Fitting a nanobody to a Flavobacterium DUF1214 protein

The target is a DUF1214 domain-containing protein from Flavobacterium psychroterrae, and the sequence used here may be just one domain of it.

Target sequence: MDPKSEYVISGKKLDAKYWSITAYDENGFLIKNPINKYSYNLEDVKYEADSISYKINLSGVEKKENWLPINDVKKATLIIRLYLPSEKVRDNLTVETLPTIQKVK

The binder is a 120-residue nanobody (VHH), numbered sequentially along the chain rather than by an antibody scheme.

Starting nanobody: QVQLQESGGGLVQPGGSLRLSCAASGSIGEDYYIGWYRQTPGNQRELVATILNPPLLIYADSLKGRFTISRENAENTVYLQMNSLKPEDTAIYYCKYSEVGRSGGEINYWGQGTQVTVSS

Here is the predicted structure of the unmutated complex.
């Protein structure tokens, strides 16, 4: 991902004991930033009005909610980790149940 | 129709490494996942790792960083590098291709599976 661009991760709550989304730089390190925010998980992401959907803002510019900074890197890689996913999640991981990424700028 | 061809399984000693590959061919969509699941006797299949196109990497946390999923550029071949293998990794490993169908339903294809056995 280009750090001067902005992206939105759109997803729905996964039926798992725990999940997280973390961004890494081109060398596999966490992306240093002024708010020390490196990931979002099921406990700290703010959900939409449906209490199921979320949007995470990947940007070098601060955002009001669910901001995940990516400034000062050449490329960013997103990794999702699932702990004890349910049977539905284990067998039915599709584009409808997994997050997607859209470039917005 | 999408066809999946798996390879790279086999017998390995604890602490060893294997590299599985899954080549997808046929009517490949634009937004799809290719990844790996595994199944032990008496248990349901569990996610190991999958990769979205455009790229987003997803791992089951139980792997503890020992496995890495990757994709060759310009090809629909996905690799699973398995390091520091343990007897509990013994399973049939299946490649799965997933995309959203025309009517918004899921389209899924499974490989036939490849056996990985970790034993001394």
């Amino acid at each position: 991902m280009d750090p001067k661009s902005e992206y939105v991760i759109s997803g729905k709550k996964l039926d798992a004991k725990y999940w997280s989304i973390t961004a890494y730089d081109e060398n596999g390190f966490l992306i240093k930033n002024p708010i020390n925010k490196y990931s979002y998980n099921l406990e700290d992401v703010k959900y939409e009005a449906d209490s199921i959907s979320y949007k995470i803002n990947l940007s070098g510019v601060e955002k009001k909610e669910n901001w995940l900074p990516i400034n000062d890197v050449k490329k960013a890689t997103l990794i999702i980790r699932l702990y004890l996913p349910s049977e539905k999640v284990r067998d039915n991981l599709t584009v409808e149940t997994l997050p997607t990424i859209q470039k917005v700028k | 129709q999408v066809q999946l061809q798996e390879s790279g399984g086999g017998l390995v000693q604890p602490g060893g490494s294997l590299r599985l590959s899954c080549a997808a061919s046929g009517s490949i969509g634009e937004d799809y996942y290719i990844g790996w699941y595994r199944q032990t006797p008496g248990n349901q299949r569990e996610l190991v790792a999958t990769i979205l196109n455009p790229p987003l990497l997803i791992y089951a946390d139980s792997l503890k960083g020992r496995f890495t999923i990757s994709r060759e550029n310009a090809e629909n071949t996905v690799y699973l590098q398995m390091n520091s293998l343990k007897p509990e990794d013994t399973a049939i490993y299946y490649c799965k291709y997933s995309e959203v169908g025309r009517s918004g339903g899921e389209i899924n294809y499974w490989g036939q599976g490849t056996q990985v056995t970790v034993s001394s």

The site on the target includes a largely hydrophobic strand from Thr77 to Tyr83, a charged helical stretch with Glu87, Arg90 and Asp91, and a loop region from Asn92 to Pro99. Every structure and binding outcome here is a computational estimate, and none has been measured. Each candidate is built from the baseline, the best design so far, and compared with it.

Candidate 1. Leu56Tyr edits a CDR2 leucine that packs against target Leu78, Ile80 and Pro99. The edit is predicted to impair binding, and the variant has no reliable pose. A large ring with a polar tip may fit poorly among these hydrophobic side chains.

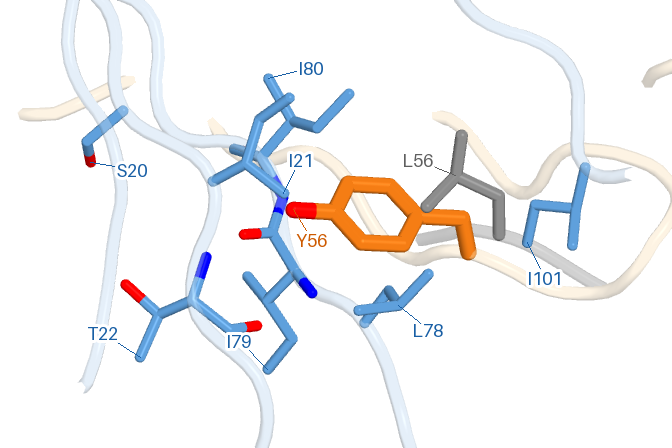
Leu56Tyr near target Leu78, Ile80 and Ile101, with the old side chain in gray, the new one in orange and target residues in blue. Throughout, dashed lines are the polar contacts of just the one model drawn; the text follows the consensus of the predictions, so the two can differ.

Candidate 2. Tyr33Gln changes a CDR1 tyrosine that rests on target Leu98 and hydrogen-bonds to the backbone of target Pro99. This is a poorer predicted binder, with an uncertain placement. Glutamine can still form hydrogen bonds, but it is probably a weak partner for a nonpolar surface.

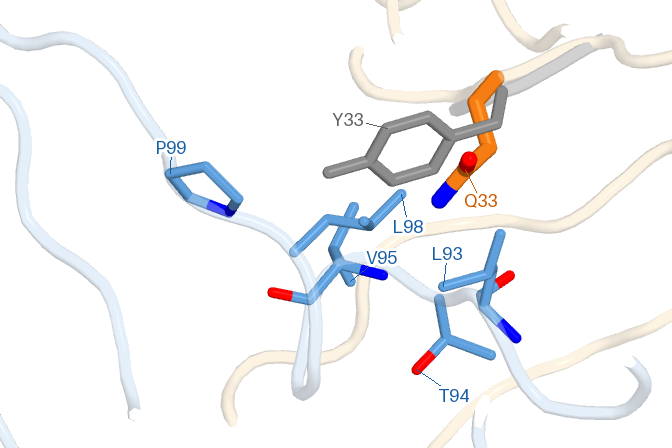
Tyr33Gln beside target Val95, Leu98 and Pro99.

Candidate 3. Leu52Pro and Ile58Met both fall in CDR2, where Leu52 grazes target Pro99 and Ile58 packs on target Ile80, Leu82 and Leu98. The calculation disfavors the pair and finds no convincing pose. Proline could distort the loop, or flexible methionine could pack less snugly.

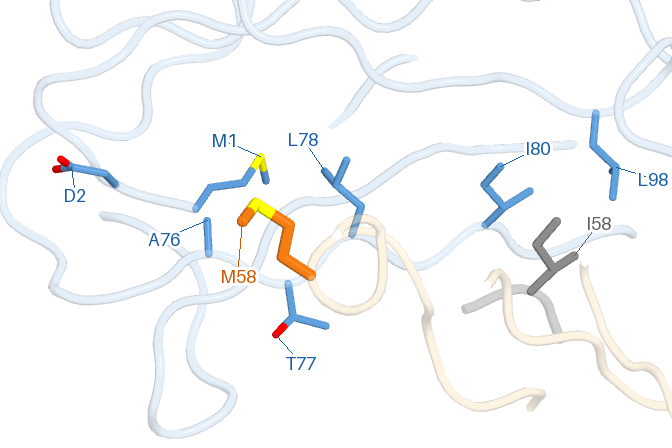
Ile58Met with target Leu78, Ile80 and Leu98.

Candidate 4. Tyr33Ile removes the ring next to target Leu98 and Pro99. It comes with Tyr59Arg, at a CDR2 residue that lies against target Ile79 and forms backbone hydrogen bonds with target Ile80 and Leu82. Predicted binding is impaired, and the complex is poorly defined. Two aromatic contacts go at once, so either edit could be responsible.

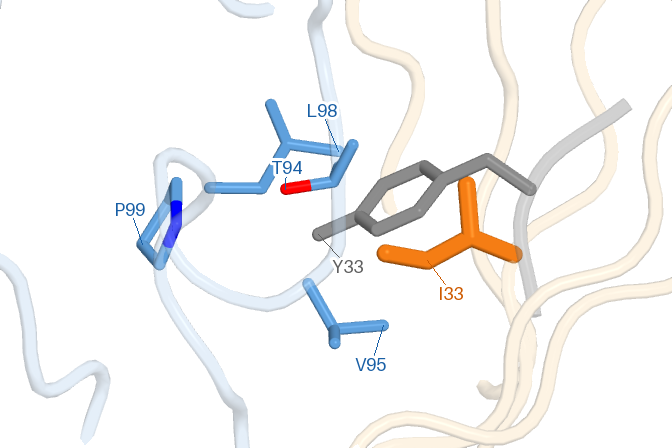
Tyr33Ile near target Thr94, Val95, Leu98 and Pro99.

Candidate 5. Leu56Phe puts a plain aromatic ring in place of the leucine touching target Leu78, Ile80 and Pro99. The result is a poorer predicted binder that cannot be placed with confidence. Since phenylalanine fails as tyrosine does, size or shape is a likelier problem than the hydroxyl.

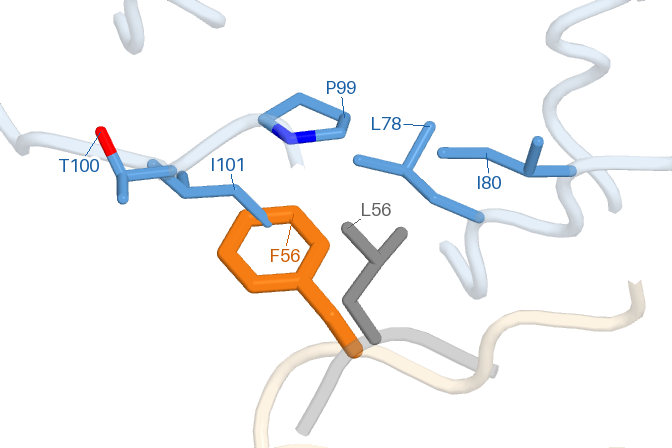
Leu56Phe among target Leu78, Ile80, Pro99 and Ile101.

Candidate 6. Tyr59Phe removes only the hydroxyl from the ring that packs on target Ile79. The edit is disfavored by the calculation, which yields no dependable pose. The contacts do not explain this, as the tyrosine's hydrogen bonds to the target use its backbone.

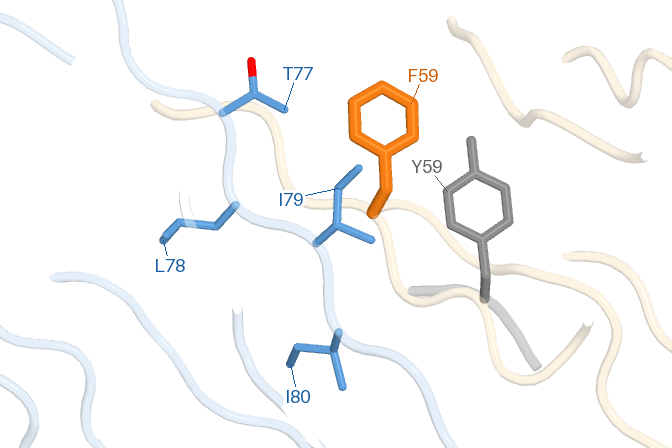
Tyr59Phe alongside target Ile79 and Ile80.

Candidate 7. Tyr33Lys replaces the tyrosine by target Leu98 and Pro99, while Leu57Val shortens a CDR2 residue that touches target Ile79 and pairs its backbone with target Leu78 and Ile80. Together they are predicted to impair binding, leaving the pose unresolved. A charge near hydrophobic residues is one possible cause, and lost packing at position 57 is another.

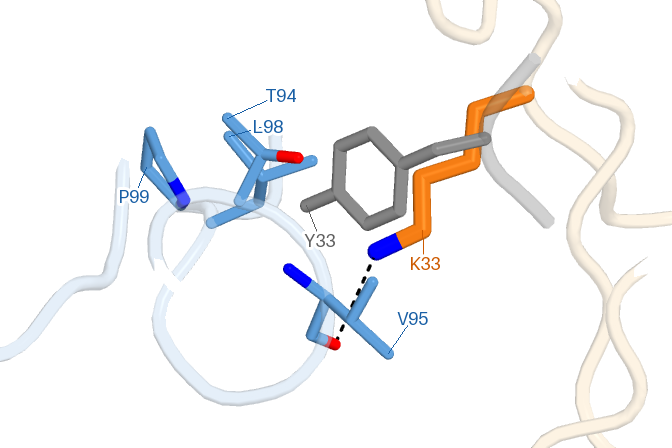
Tyr33Lys facing target Val95, Leu98 and Pro99.

Candidate 8. Leu56Phe, at the contact with target Leu78, Ile80 and Pro99, is combined with Gly104Tyr, at a CDR3 glycine that only brushes target Glu96. The calculation disfavors this variant and gives no trustworthy pose. Phenylalanine is already unfavorable alone, and the added tyrosine does not rescue it.

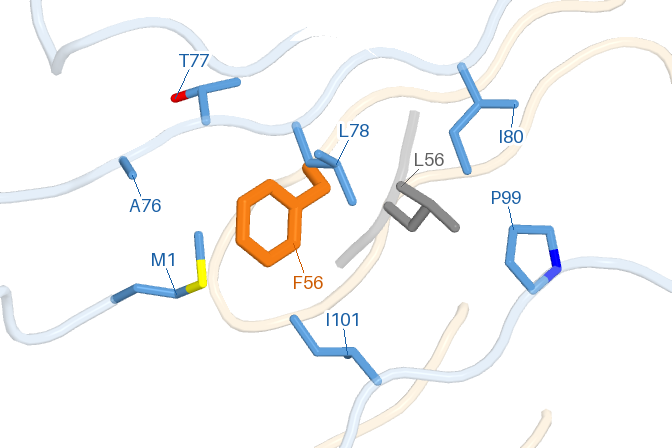
Leu56Phe near target Leu78, Ile80 and Pro99.

Candidate 9. Pro55Gly changes a CDR2 proline with no stable target contact, and Ser98Asn changes a CDR3 serine that lightly touches target Leu93 and Thr94. The pair is predicted to improve binding greatly and becomes the baseline. Gly55 forms a backbone hydrogen bond with target Leu78, while Asn98 has no lasting contact. Binder Leu52 and Leu56 now pack on target Ile101, and Leu56 leaves target Pro99. Glycine is flexible and has the backbone NH that proline lacks, so it may let CDR2 extend its pairing with the target strand, though neither edit is tested alone.

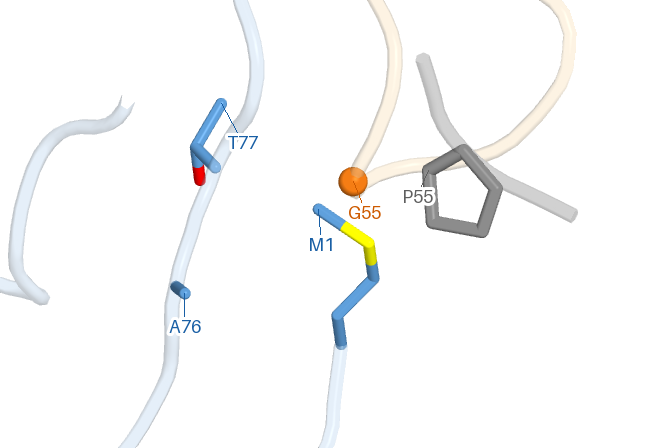
Pro55Gly near target Met1, Ala76 and Thr77.

Candidate 10. Leu56Thr alters the leucine now packed on target Leu78, Ile80 and Ile101, and Lys96His alters a residue at the base of CDR3 with no consistent target contact. This is a much poorer predicted binder, without a settled pose. Threonine may be too short and polar for the patch, although histidine could also contribute.

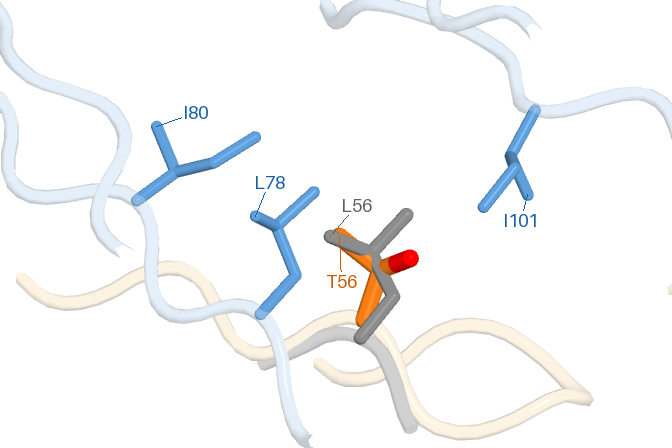
Leu56Thr with target Leu78, Ile80 and Ile101.

Candidate 11. Leu56Arg changes the same contact with target Leu78, Ile80 and Ile101, while Tyr59Phe edits the ring on target Ile79. The calculation strongly disfavors the combination and cannot position it reliably. Placing a charge in a hydrophobic patch is probably costly, and Tyr59Phe is already unfavorable in the starting design.

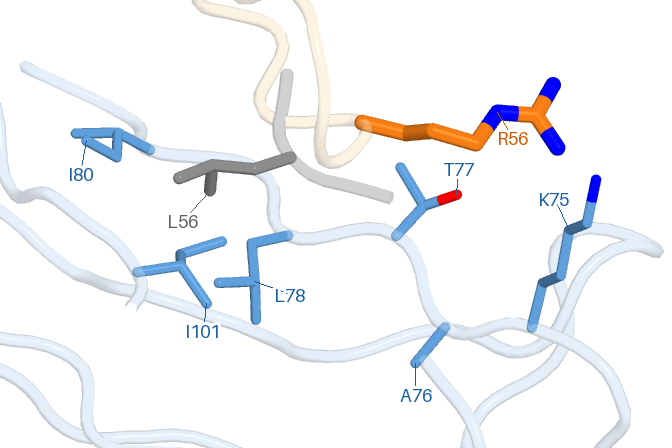
Leu56Arg beside target Leu78, Ile80 and Ile101.

Candidate 12. Tyr59Gly removes the side chain lying on target Ile79, and Glu106Arg reverses the charge of a CDR3 residue with no regular target contact in this baseline. The edits are predicted to impair binding severely, and no clear pose emerges. Glycine may both lose the packing and loosen the paired strand, but the arginine's share is unknown.

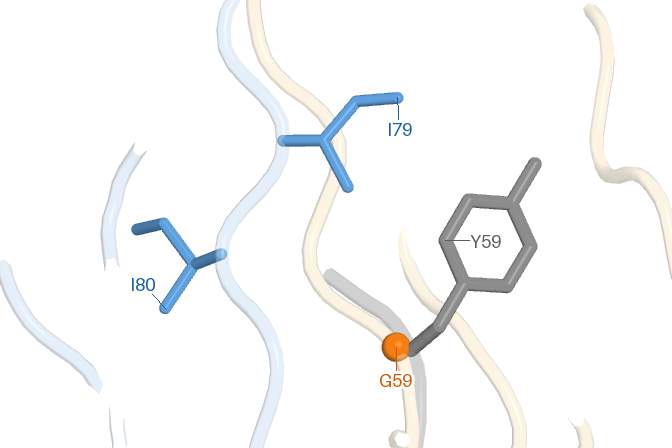
Tyr59Gly next to target Ile79 and Ile80.

Candidate 13. Tyr33Lys, on its own, replaces the tyrosine that contacts target Leu98 and Pro99. It gives a far poorer predicted binder. Lys33 packs on target Val95 instead, and binder Leu52 and Leu56 lose target Ile101. New contacts do appear, from binder Gln44, Leu52 and Leu57 to target Arg90, Leu98 and Thr77 respectively. They seemingly cannot offset a long, charged side chain on a nonpolar surface.

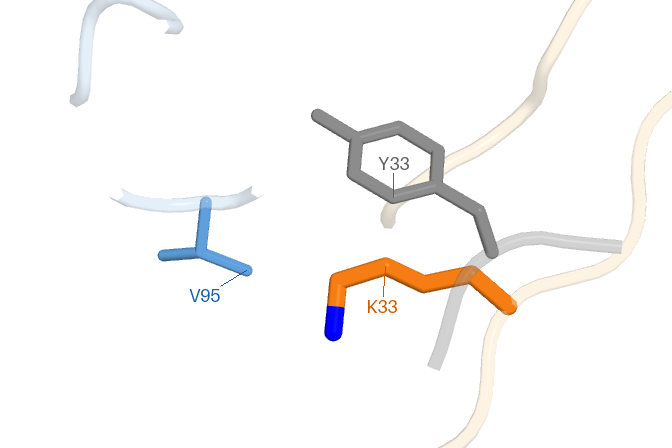
Tyr33Lys with target Val95.

Candidate 14. Leu56Val shrinks the residue on target Leu78, Ile80 and Ile101, while Ile58Tyr enlarges the one on target Ile80 and Leu82. The pair is heavily disfavored by the calculation, and its pose is doubtful. Both side chains meet target Ile80, so a gap at one position or crowding at the other could spoil the fit.

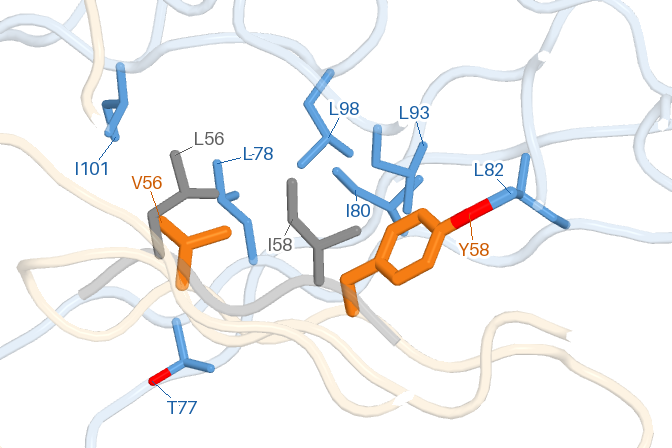
Leu56Val and Ile58Tyr around target Leu78, Ile80, Leu82 and Ile101.

Candidate 15. Tyr33Val puts a small branched residue in place of the ring that reaches target Leu98 and Pro99. This is a much better predicted binder, and it takes over as the baseline. The pose shifts, with Val33 packing on target Leu93 and Thr94 and binder Asp31 on target Val95. In the framework, Tyr37 hydrogen-bonds to the backbone of target Arg90, and the backbone of Arg45 bonds to the same residue. Binder Leu52 and Leu56 give up target Ile101.

A compact nonpolar side chain may let the nanobody settle against the target loop in a way that glutamine and lysine do not. The similar isoleucine appears only alongside Tyr59Arg in the starting design, so it is not a fair comparison.

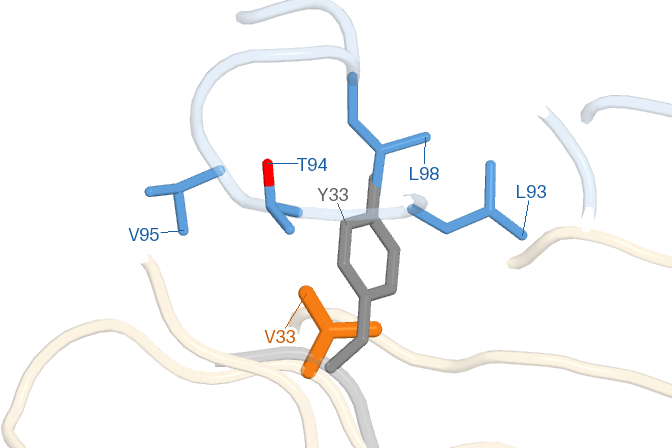
Tyr33Val against target Leu93, Thr94, Val95 and Leu98.

Candidate 16. Leu56Tyr edits the leucine now resting on target Leu78, Leu98 and Pro99. Leu57Arg edits its neighbor, which touches target Thr77 and Ile79 and pairs its backbone with target Leu78 and Ile80. Predicted binding is badly impaired, with no credible pose. The tyrosine is a suspect given candidate 1, but the two effects cannot be separated here.

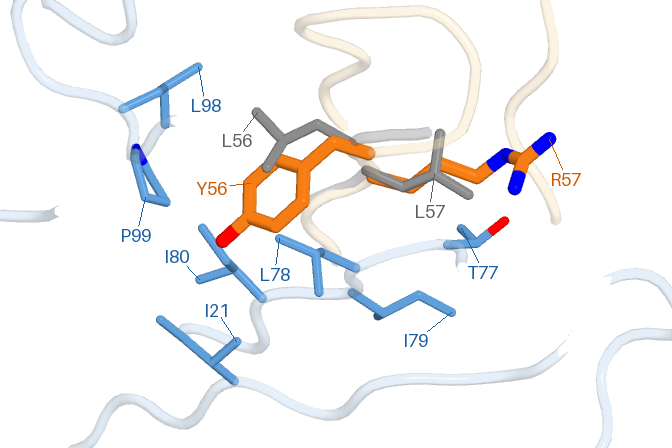
Leu56Tyr and Leu57Arg along target Thr77 to Ile80, near target Leu98 and Pro99.

Candidate 17. Leu56Phe, at the contact with target Leu78, Leu98 and Pro99, is paired with Val100Ile, at a CDR3 residue packed on target Thr94 and Glu96. The calculation disfavors the pair. Ile100 keeps both contacts, whereas Phe56 sits on target Ile80 and Pro99 and no longer packs on target Leu78 or Leu98. That suggests the ring again fits less well than leucine.

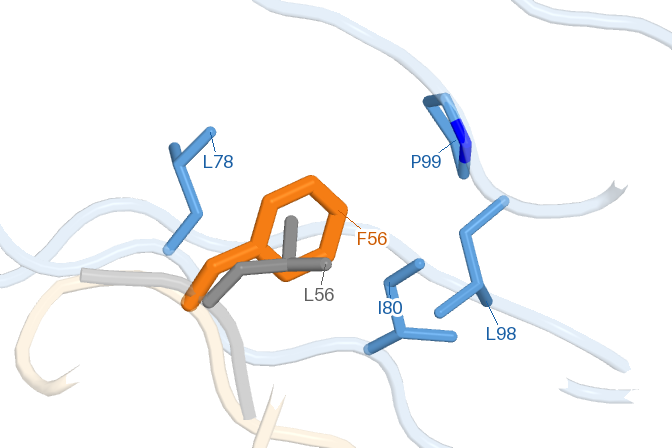
Leu56Phe among target Leu78, Ile80, Leu98 and Pro99.

Candidate 18. Leu57Arg changes the strand-pairing residue that touches target Thr77 and Ile79, and Glu106Val changes a glutamate that skims target Asp91 and Asn92. The edits are predicted to improve binding, and both enter the baseline. Arg57 loses the side-chain packing but keeps its backbone bonds to target Leu78 and Ile80. Val106 packs on target Asn92 and Thr94, while binder Asn98 loses a hydrogen bond to the backbone of target Asp91. The new packing and the removal of a negative charge near target Asp91 may both help, though the gain belongs to the pair.

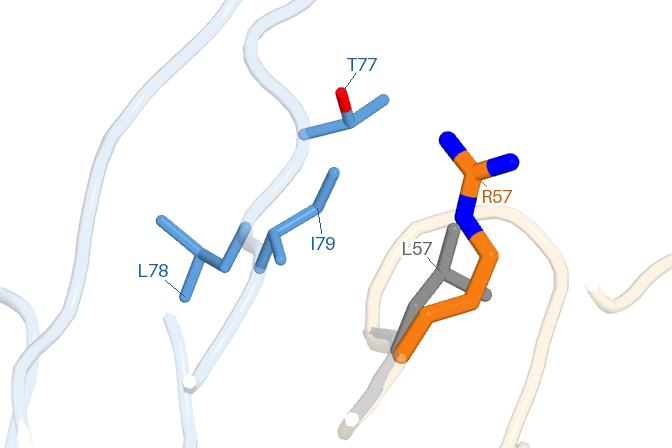
Leu57Arg beside target Thr77, Leu78 and Ile79.

Candidate 19. Arg57Lys swaps one positive side chain for another at the residue paired with target Leu78 and Ile80. Predicted binding is essentially unchanged, so the baseline keeps arginine. Lysine makes the same backbone hydrogen bonds, suggesting that this position works mainly through its main chain.

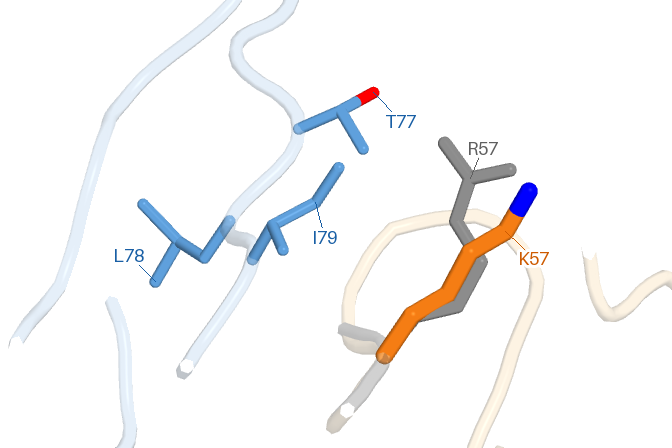
Arg57Lys beside target Thr77, Leu78 and Ile79.

The best design overall is candidate 18, which carries Tyr33Val, Pro55Gly, Leu57Arg, Ser98Asn and Glu106Val. It is a far better predicted binder than the start, with a confidently modelled interface.

Final nanobody: QVQLQESGGGLVQPGGSLRLSCAASGSIGEDYVIGWYRQTPGNQRELVATILNPGLRIYADSLKGRFTISRENAENTVYLQMNSLKPEDTAIYYCKYNEVGRSGGVINYWGQGTQVTVSS

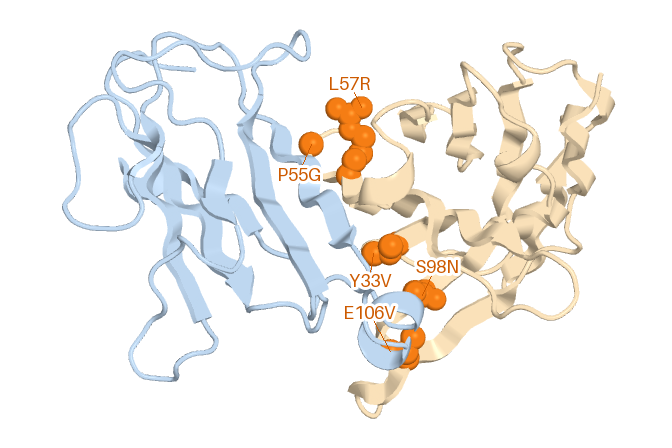
The final complex, with the target in pale blue, the binder in pale orange and side chains that differ from the start as orange spheres.

The predictions favor a binder that lays its backbone along the target strand, with Gly55, Arg57, Tyr59 and Asp61 hydrogen-bonding to target Leu78, Ile80 and Leu82. Flexible glycine appears to suit position 55, and position 57 accepts arginine or lysine. Binder Leu56 and Ile58 supply medium-sized aliphatic side chains for the patch formed by target Leu78, Ile80, Leu82, Leu98 and Pro99, while Tyr59 covers target Ile79. Every candidate that alters position 56, 58 or 59 is disfavored, although Ile58 is only ever edited in pairs.

Against the target loop, the predictions favor compact nonpolar residues, most clearly valine at binder position 33, with Val100 and Val106 also packing around target Thr94. Polar groups complete the modelled interface: binder Tyr37, Gln44 and Arg45 hydrogen-bond to target Arg90, and binder Lys96 and Asn98 reach the backbone of target Asp91 and Leu93. The calculations argue most directly against an aromatic ring at binder position 56, glutamine or lysine at 33, and removing the hydroxyl of Tyr59.